Target, a helix-turn-helix domain-containing protein: MDPNDARLIFANRLRHARQQAELTQEALGVAIGLAPDVARTRINRYEKGVNECDLRTAKRLASELDMPLAALYAETPEIADAITALTKLSVDEQRKESLRLQRKARPKKPASAGARKRGNQK

Starting binder, a nanobody (VHH): QLQLVESGGGLVQAGGSMRLSCAASGSVDANFSGWHRQAPGKQRELVAAIVKSAPNYDDSVKGRFTISRDNTKNTVYLQMNSLKVEDTAVYYCARRGFFELGEPYWGQGTQVTVSS

Predicted structure:
Amino acid sequence: MDPNDARLIFANRLRHARQQAELTQEALGVAIGLAPDVARTRINRYEKGVNECDLRTAKRLASELDMPLAALYAETPEIADAITALTKLSVDEQRKESLRLQRKARPKKPASAGARKRGNQK
Amino acid sequence: QLQLVESGGGLVQAGGSMRLSCAASGSVDANFSGWHRQAPGKQRELVAAIVKSAPNYDDSVKGRFTISRDNTKNTVYLQMNSLKVEDTAVYYCARRGFFELGEPYWGQGTQVTVSS
Repeated sequence: MDPNDARLIFANRLRHARQQAELTQEALGVAIGLAPDVARTRINRYEKGVNECDLRTAKRLASELDMPLAALYAETPEIADAITALTKLSVDEQRKESLRLQRKARPKKPASAGARKRGNQK
Repeated sequence: QLQLVESGGGLVQAGGSMRLSCAASGSVDANFSGWHRQAPGKQRELVAAIVKSAPNYDDSVKGRFTISRDNTKNTVYLQMNSLKVEDTAVYYCARRGFFELGEPYWGQGTQVTVSS
């Protein structure tokens, strides 16, 4: 797999999150502490996958967008939303939901041998 | 369910001030807030948005409008100063929840009319 695919996953996730927050690239960059004259360009390069975003900066972006850091690396919006939902649960509830998903993800067993029709007898 | 109620619109003279309010009721799962406006014959456009403490403004309102929010009242405000006739529009409060796949919530809108 091309290492740039990971950079593009983050880039796409960041762009979608910023757009949903209705922030310009400049506004987001200033919010995480970038100088106004470079803020737009820096955010744009992350969102194009041109520059790799270091983890400290990624954490600041996630915090300003009010989302968990891990959601910025989710390959699909469904996974991002699942991560976000889990972080709002208690640790006990996270454990329960994780176990439920693990059971659902296991290979299905063959159809039950115990299923049978009620016999008709004259 | 999140419900949004706008208030504060009406008629105002050019150069005047007006404050719009958007109160949320019901389940509070929205963390993005914004104001949009739609003038007759135009598309709805973003006016101002706020995520945490950092606001974002359309260039046409910078320095004149201020967005803020009071999390204890679950209310978002738009203070509009130095109003111009071109600010005449229906103003809509919008909020987005925590989830990317969720739809945004919109208020019914409040009319702002600026007369010369």

The site combined helical and loop surfaces of the target. The nanobody's CDR2 lay against target Leu23, Ala27, Ser63 and Leu65, its CDR1 against Gln20, Ala21 and Asp66, and its framework against Glu22. CDR3 spanned target Arg13, His16 and Gln20 and the stretch from Pro77 to Lys88. Numbering ran sequentially along each chain and followed no antibody scheme.

All structures were predicted, and every verdict on binding was computed from them rather than measured. Each candidate was built from, and compared with, the best design so far, called the reference.

## Candidate 1: F98T

F98T, in CDR3, gave a large predicted loss of affinity. Binder Phe98 had rested against target Lys88, and with threonine the complex could not be modelled reliably. A ring can cover the hydrocarbon stem of a lysine as a short polar side chain cannot, which may have mattered in this starting sequence.

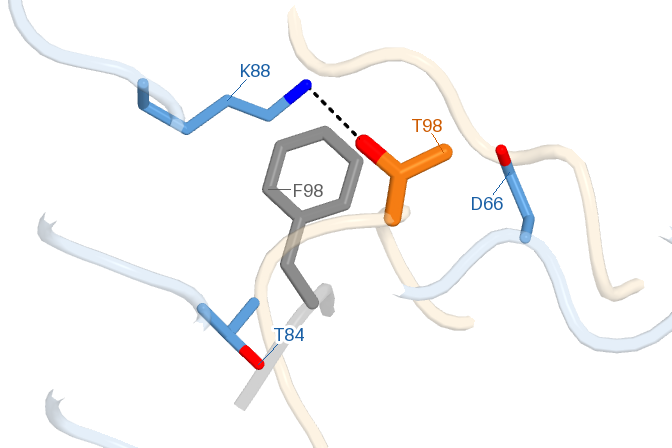
F98T, with the old side chain in gray, the new one in orange, and target Asp66, Thr84 and Lys88 in blue. Here and below, any dashes link polar atoms that lie close in one sampled model; the text counts only contacts that most of the models share.

## Candidate 2: V51I

Predicted affinity held steady with V51I in CDR2. Binder Val51 touched target Leu23 and Leu65, and isoleucine kept both while reaching Ala21. This nonpolar patch apparently had room for another carbon, but filling it brought no clear benefit, so valine stayed.

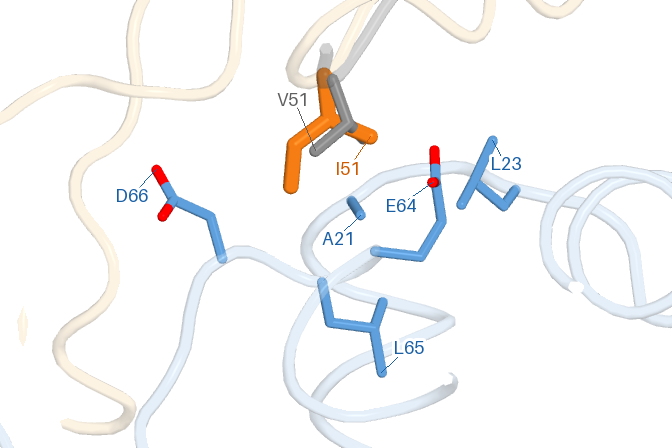
V51I among target Ala21, Leu23 and Leu65.

## Candidate 3: F32A

With F32A in CDR1, the nanobody was predicted to bind better. Binder Phe32 had leaned on target Gln20 and Ala21, whereas alanine touched only Ala21. Removing the ring may have let neighbouring loops settle: binder Arg96 now formed a salt bridge with target Glu22, and the backbone of binder Phe99 hydrogen-bonded to target Gln20. This candidate became the reference.

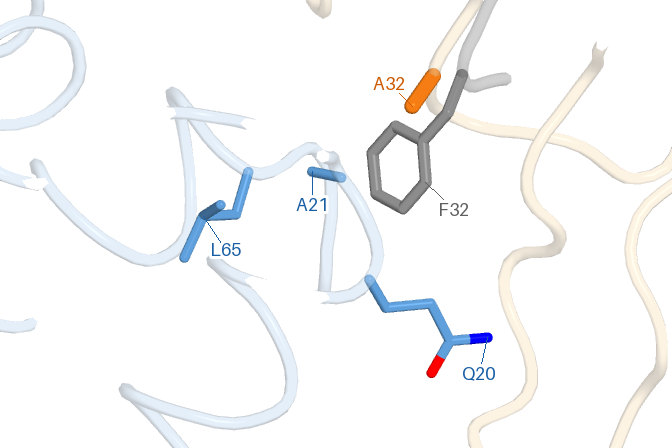
F32A beside target Gln20, Ala21 and Leu65.

## Candidate 4: N31G/E100K/G102Y

N31G/E100K/G102Y was expected to reduce affinity sharply, and it yielded no dependable complex. In CDR3, Glu100 had formed a salt bridge with target Arg13, while Gly102 had no lasting contact. In CDR1, Asn31 had bonded to the backbone of target Leu65. Repulsion between lysine and Arg13 was a plausible cause, although the other changes could have contributed.

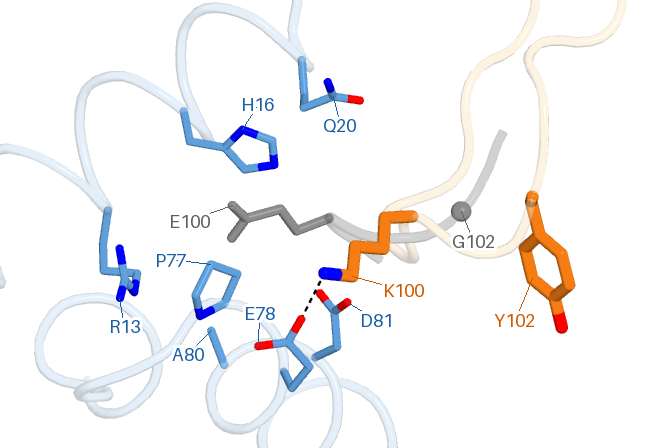
E100K and G102Y with target Arg13, His16, Pro77 and Asp81.

## Candidate 5: L101N

L101N, in CDR3, left predicted binding about where it was. Asparagine gave up leucine's packing against target Pro77, Glu78 and Asp81 but preserved the hydrogen bond from the binder backbone to Asp81. That suggested the main chain mattered more here than the side chain. The reference kept leucine.

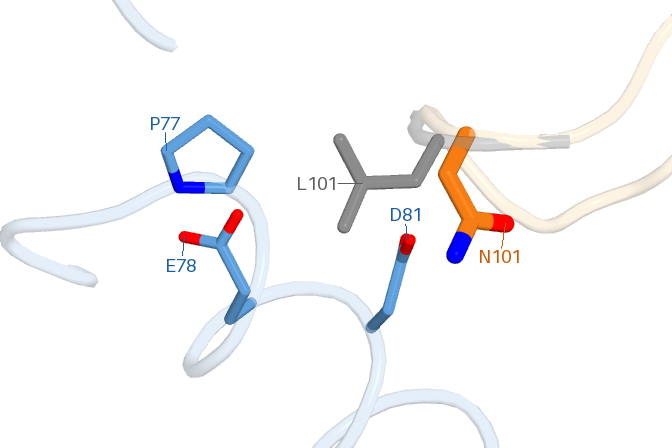
L101N next to target Pro77, Glu78 and Asp81.

## Candidate 6: N31S

The CDR1 change N31S made little difference to predicted affinity and was not adopted. The shorter serine still touched target Asp66 but lacked asparagine's hydrogen bond to the backbone of target Leu65. That bond therefore seemed dispensable.

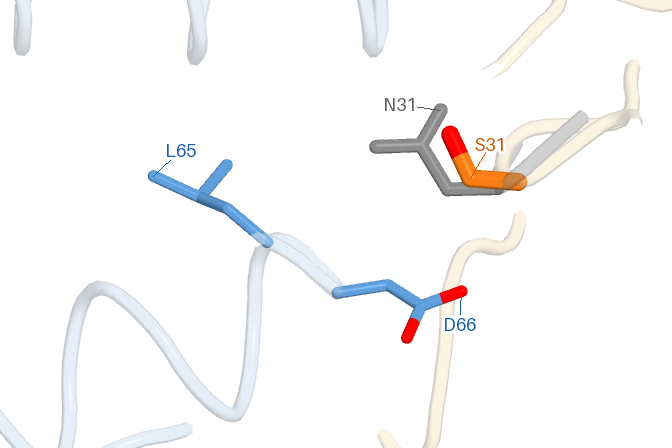
N31S near target Leu65 and Asp66.

## Candidate 7: V51L/R96E/E100Q

V51L/R96E/E100Q was predicted to bind worse. In CDR3, Glu96 put a negative charge beside target Glu22, formerly arginine's salt-bridge partner. Binder Gln100 hydrogen-bonded to target His16 but lost the salt bridge to Arg13. In CDR2, Leu51 held target Leu65 and let go of Leu23. The broken charge pairs offered a likely explanation, though none of these changes was tested alone.

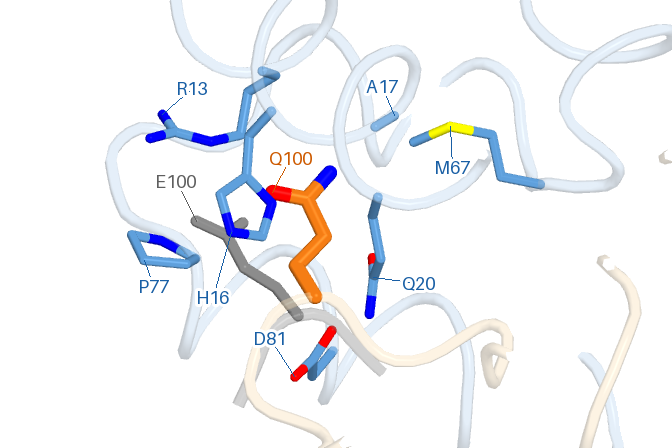
E100Q with target Arg13, His16 and Asp81.

## Candidate 8: N31S/F98T/L101N

N31S/F98T/L101N produced neither a predicted gain nor a loss, and the reference stood. Binder Ser31 and Asn101 behaved as they had separately. Binder Thr98 lay against target Asp66 and Met67, while target Lys88 found new partners in a salt bridge with binder Asp29 and packing with Phe99. This rearrangement may explain why F98T was tolerated here, and either the accompanying changes or the inherited F32A could have allowed it.

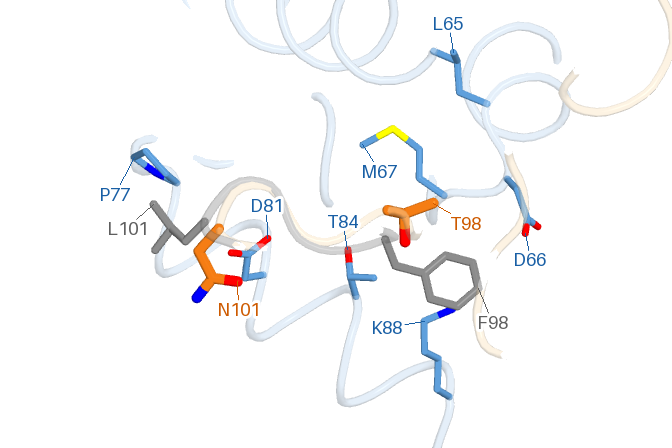
F98T and L101N with target Asp66, Met67, Asp81 and Lys88.

## Candidate 9: A49R/K52Y/G97N

A steep predicted loss followed A49R/K52Y/G97N, with no trustworthy placement of the binder. In CDR2, Ala49 had touched target Glu22, and Lys52 had hydrogen-bonded to target Ser63 beside the acidic Glu64 and Asp66. In CDR3, Gly97 had grazed target Gln20. Crowding at the small residues or removal of the lysine's charge could each have been responsible.

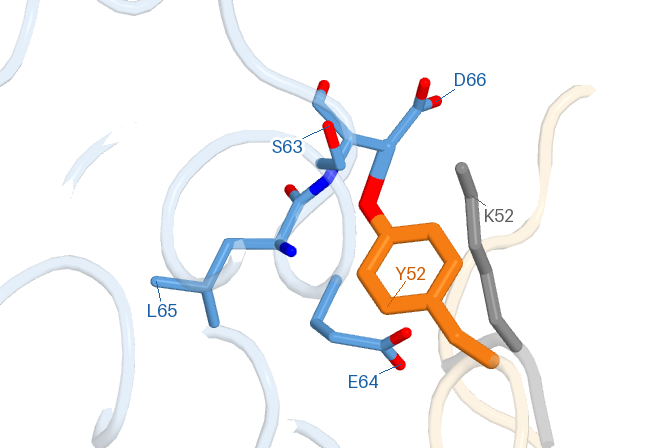
K52Y beside target Ser63, Glu64 and Asp66.

## Candidate 10: F99H

F99H, in CDR3, was expected to reduce affinity. Binder Phe99 had covered Asp81, Thr84 and Ala85 on a target helix, but histidine reached only Asp81, and binder Phe98 shifted from target Lys88 to Met67. The smaller, more polar ring probably suited the methyl groups of Thr84 and Ala85 less well.

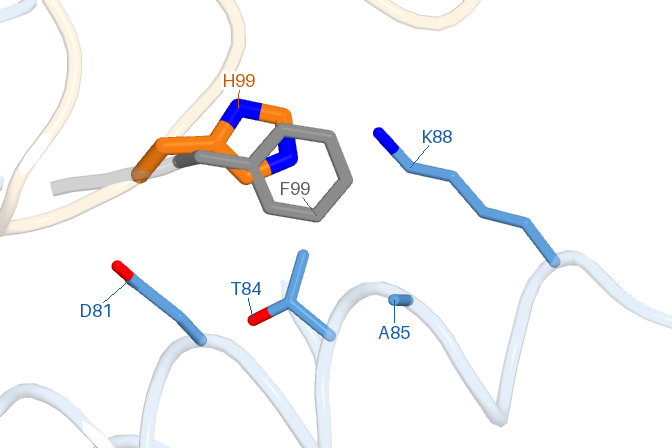
F99H against target Asp81, Thr84 and Ala85.

## Candidate 11: L101R

The nanobody carrying L101R was predicted to bind about as well as the reference, which was retained. This CDR3 arginine kept the backbone bond to target Asp81 and added a salt bridge with Glu78. Binder Glu100, however, now sat near the like charge of Asp81. These effects may have cancelled, or the side chain at 101 may simply have mattered little.

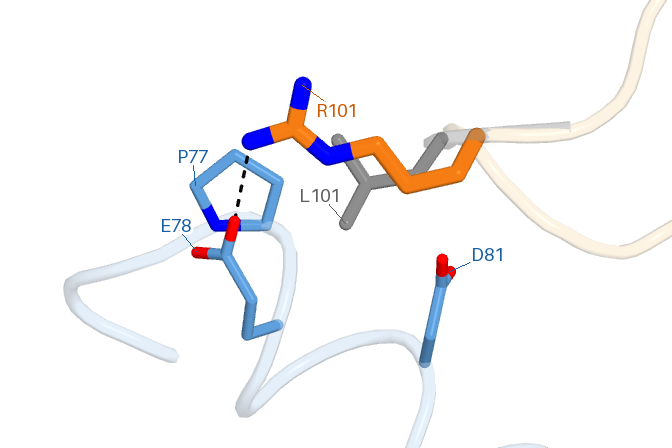
L101R alongside target Pro77, Glu78 and Asp81.

## Candidate 12: S53R/G97S/E100D

S53R/G97S/E100D was roughly neutral for predicted affinity and was not carried forward. In CDR2, Arg53 gained a salt bridge with target Glu64. In CDR3, Ser97 made no stable contact, and Asp100 stopped touching target His16 but still paired with Arg13. A shorter acid thus appeared acceptable at 100, at least in this combination.

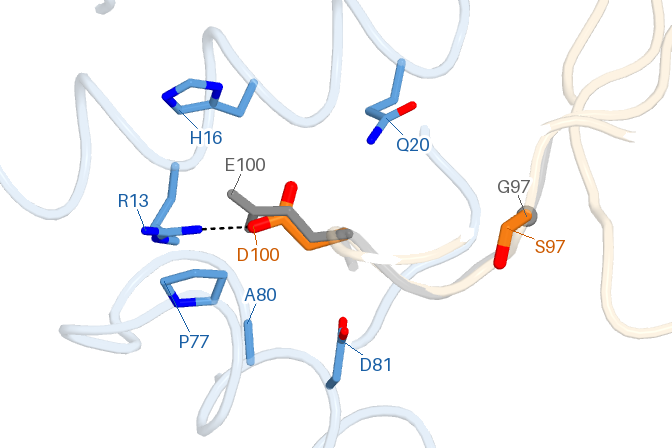
E100D and G97S with target Arg13, His16, Gln20 and Asp81.

## Candidate 13: V51I/P55T/L101N

V51I/P55T/L101N was expected to enhance affinity greatly, and it became the reference. In CDR2, Ile51 added target Ala21 and Asp66 to valine's contacts with Leu23 and Leu65, while Thr55 only brushed target Leu23 and Ala27, much as proline had brushed Ala27. In CDR3, Asn101 kept the backbone bond to target Asp81.

V51I and L101N had each been neutral earlier, which pointed to P55T or to the combination. Replacing a rigid proline might have helped CDR2 settle, but the contacts did not explain a predicted gain this large.

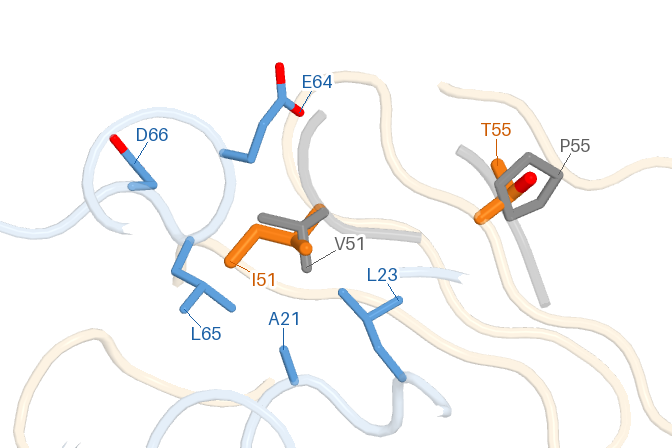
V51I and P55T with target Ala21, Leu23, Leu65 and Asp66.

## Candidate 14: A54W

With A54W in CDR2, the nanobody was predicted to bind far worse. Alanine had sat against target Leu23, whereas tryptophan reached Ala31 and hydrogen-bonded to Glu64. Meanwhile binder Ala49 left target Glu22, and binder Ser53 lost its hydrogen bond to Glu64. The bulky ring probably displaced the loop, costing more than its new contacts returned.

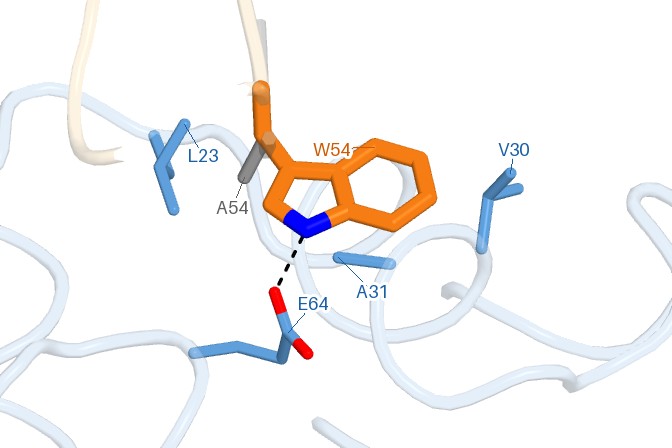
A54W near target Leu23, Ala31 and Glu64.

## Candidate 15: S53A/A54V/R96G

S53A/A54V/R96G brought a predicted loss. In CDR2, Val54 touched more of the target, adding Ala27, Ala31 and Glu64, but Ala53 lacked the hydroxyl that had bonded to Glu64. In CDR3, Gly96 gave up the salt bridge with target Glu22. The missing polar interactions seemed to outweigh both the added packing and new hydrogen bonds from binder Asn101 to target Glu78 and Asp81.

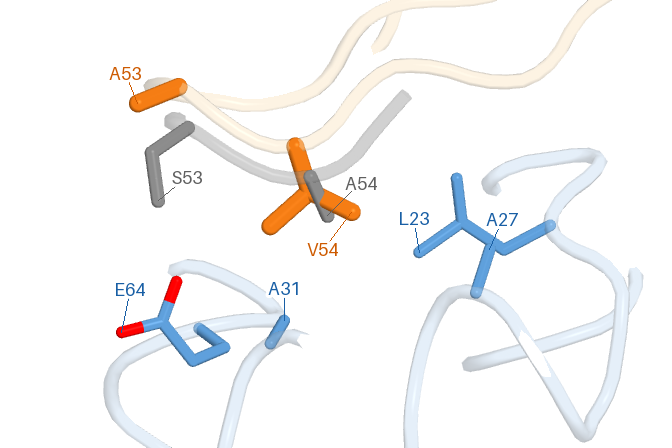
A54V and S53A with target Leu23, Ala27, Ala31 and Glu64.

## Candidate 16: S53G/T55A/N56L

The CDR2 changes S53G/T55A/N56L were expected to reduce affinity severely, and no reliable binding arrangement emerged. Binder Ser53 had hydrogen-bonded to target Glu64, and binder Asn56 to the backbone of target Glu22, while Thr55 had only skimmed the surface. Glycine and leucine cannot make those side-chain bonds, which may have unseated the loop.

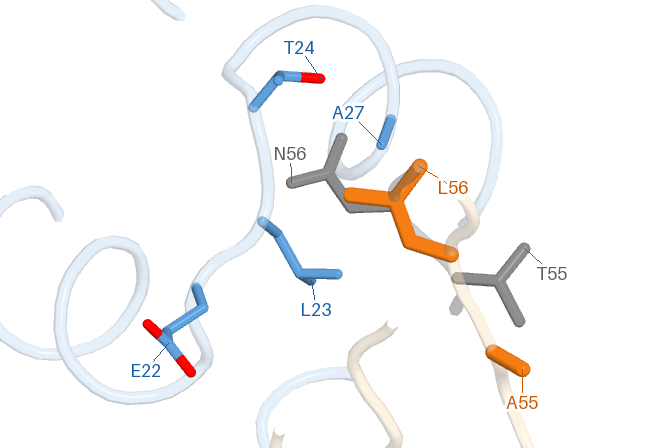
N56L and T55A beside target Glu22, Leu23 and Ala27.

## Candidate 17: A54F/R96H/F99S

For A54F/R96H/F99S, the predicted loss was large, and the modelled complex was too uncertain to interpret. The changes put a ring into CDR2 where alanine had met target Leu23. In CDR3, they removed both the arginine paired with target Glu22 and the ring covering target Thr84 and Ala85. Each resembled an earlier unfavorable change, but their shares could not be separated.

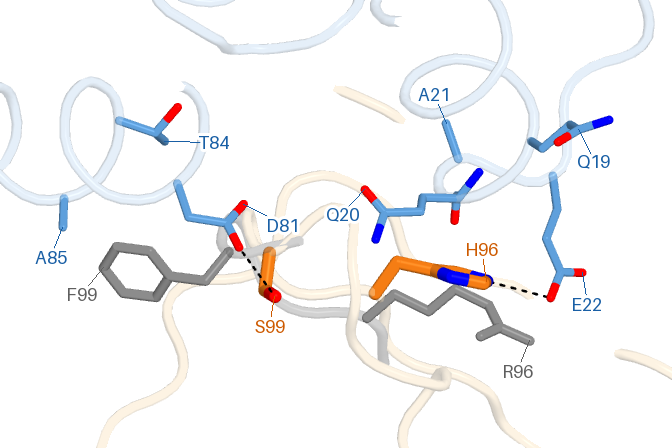
F99S and R96H with target Gln20, Glu22, Thr84 and Ala85.

## The resulting design

The best design was candidate 13, which carried F32A/V51I/P55T/L101N. Its interface was modelled with confidence, and it was predicted to bind far better than the starting nanobody.

Final sequence: QLQLVESGGGLVQAGGSMRLSCAASGSVDANASGWHRQAPGKQRELVAAIIKSATNYDDSVKGRFTISRDNTKNTVYLQMNSLKVEDTAVYYCARRGFFENGEPYWGQGTQVTVSS

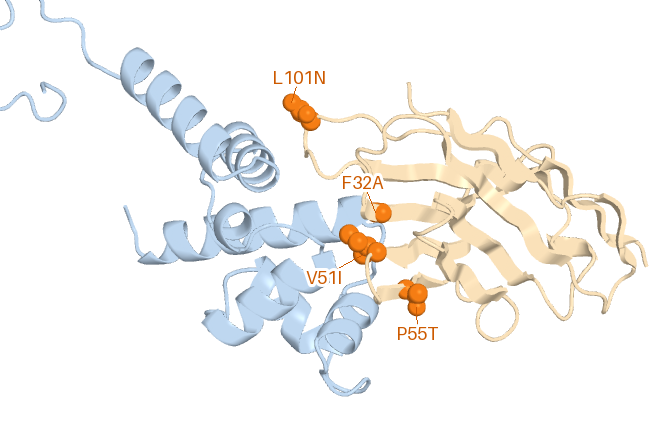
The whole final complex, with the target in pale blue, the binder in pale orange, and side chains that differ from the start as orange spheres.

In CDR3, the predictions favored arginine at 96 for target Glu22, an acid at 100 for target Arg13, and phenylalanine at 99 over target Asp81, Thr84 and Ala85. Position 101 bonded through its backbone and accepted varied side chains, while the need for a ring at 98 depended on the surrounding sequence.

Elsewhere in the binder, they favored small residues at 32 and 54, and valine or isoleucine at 51 against target Leu23 and Leu65, with Ile51 faring best alongside Thr55 and Asn101. Keeping the hydrogen-bonding Lys52, Ser53 and Asn56 also looked preferable, although that evidence came from combined changes, one of which tolerated Arg53. The predictions argued against placing like charges opposite target Arg13 or Glu22, putting a large ring at binder position 54, or making position 99 smaller and more polar.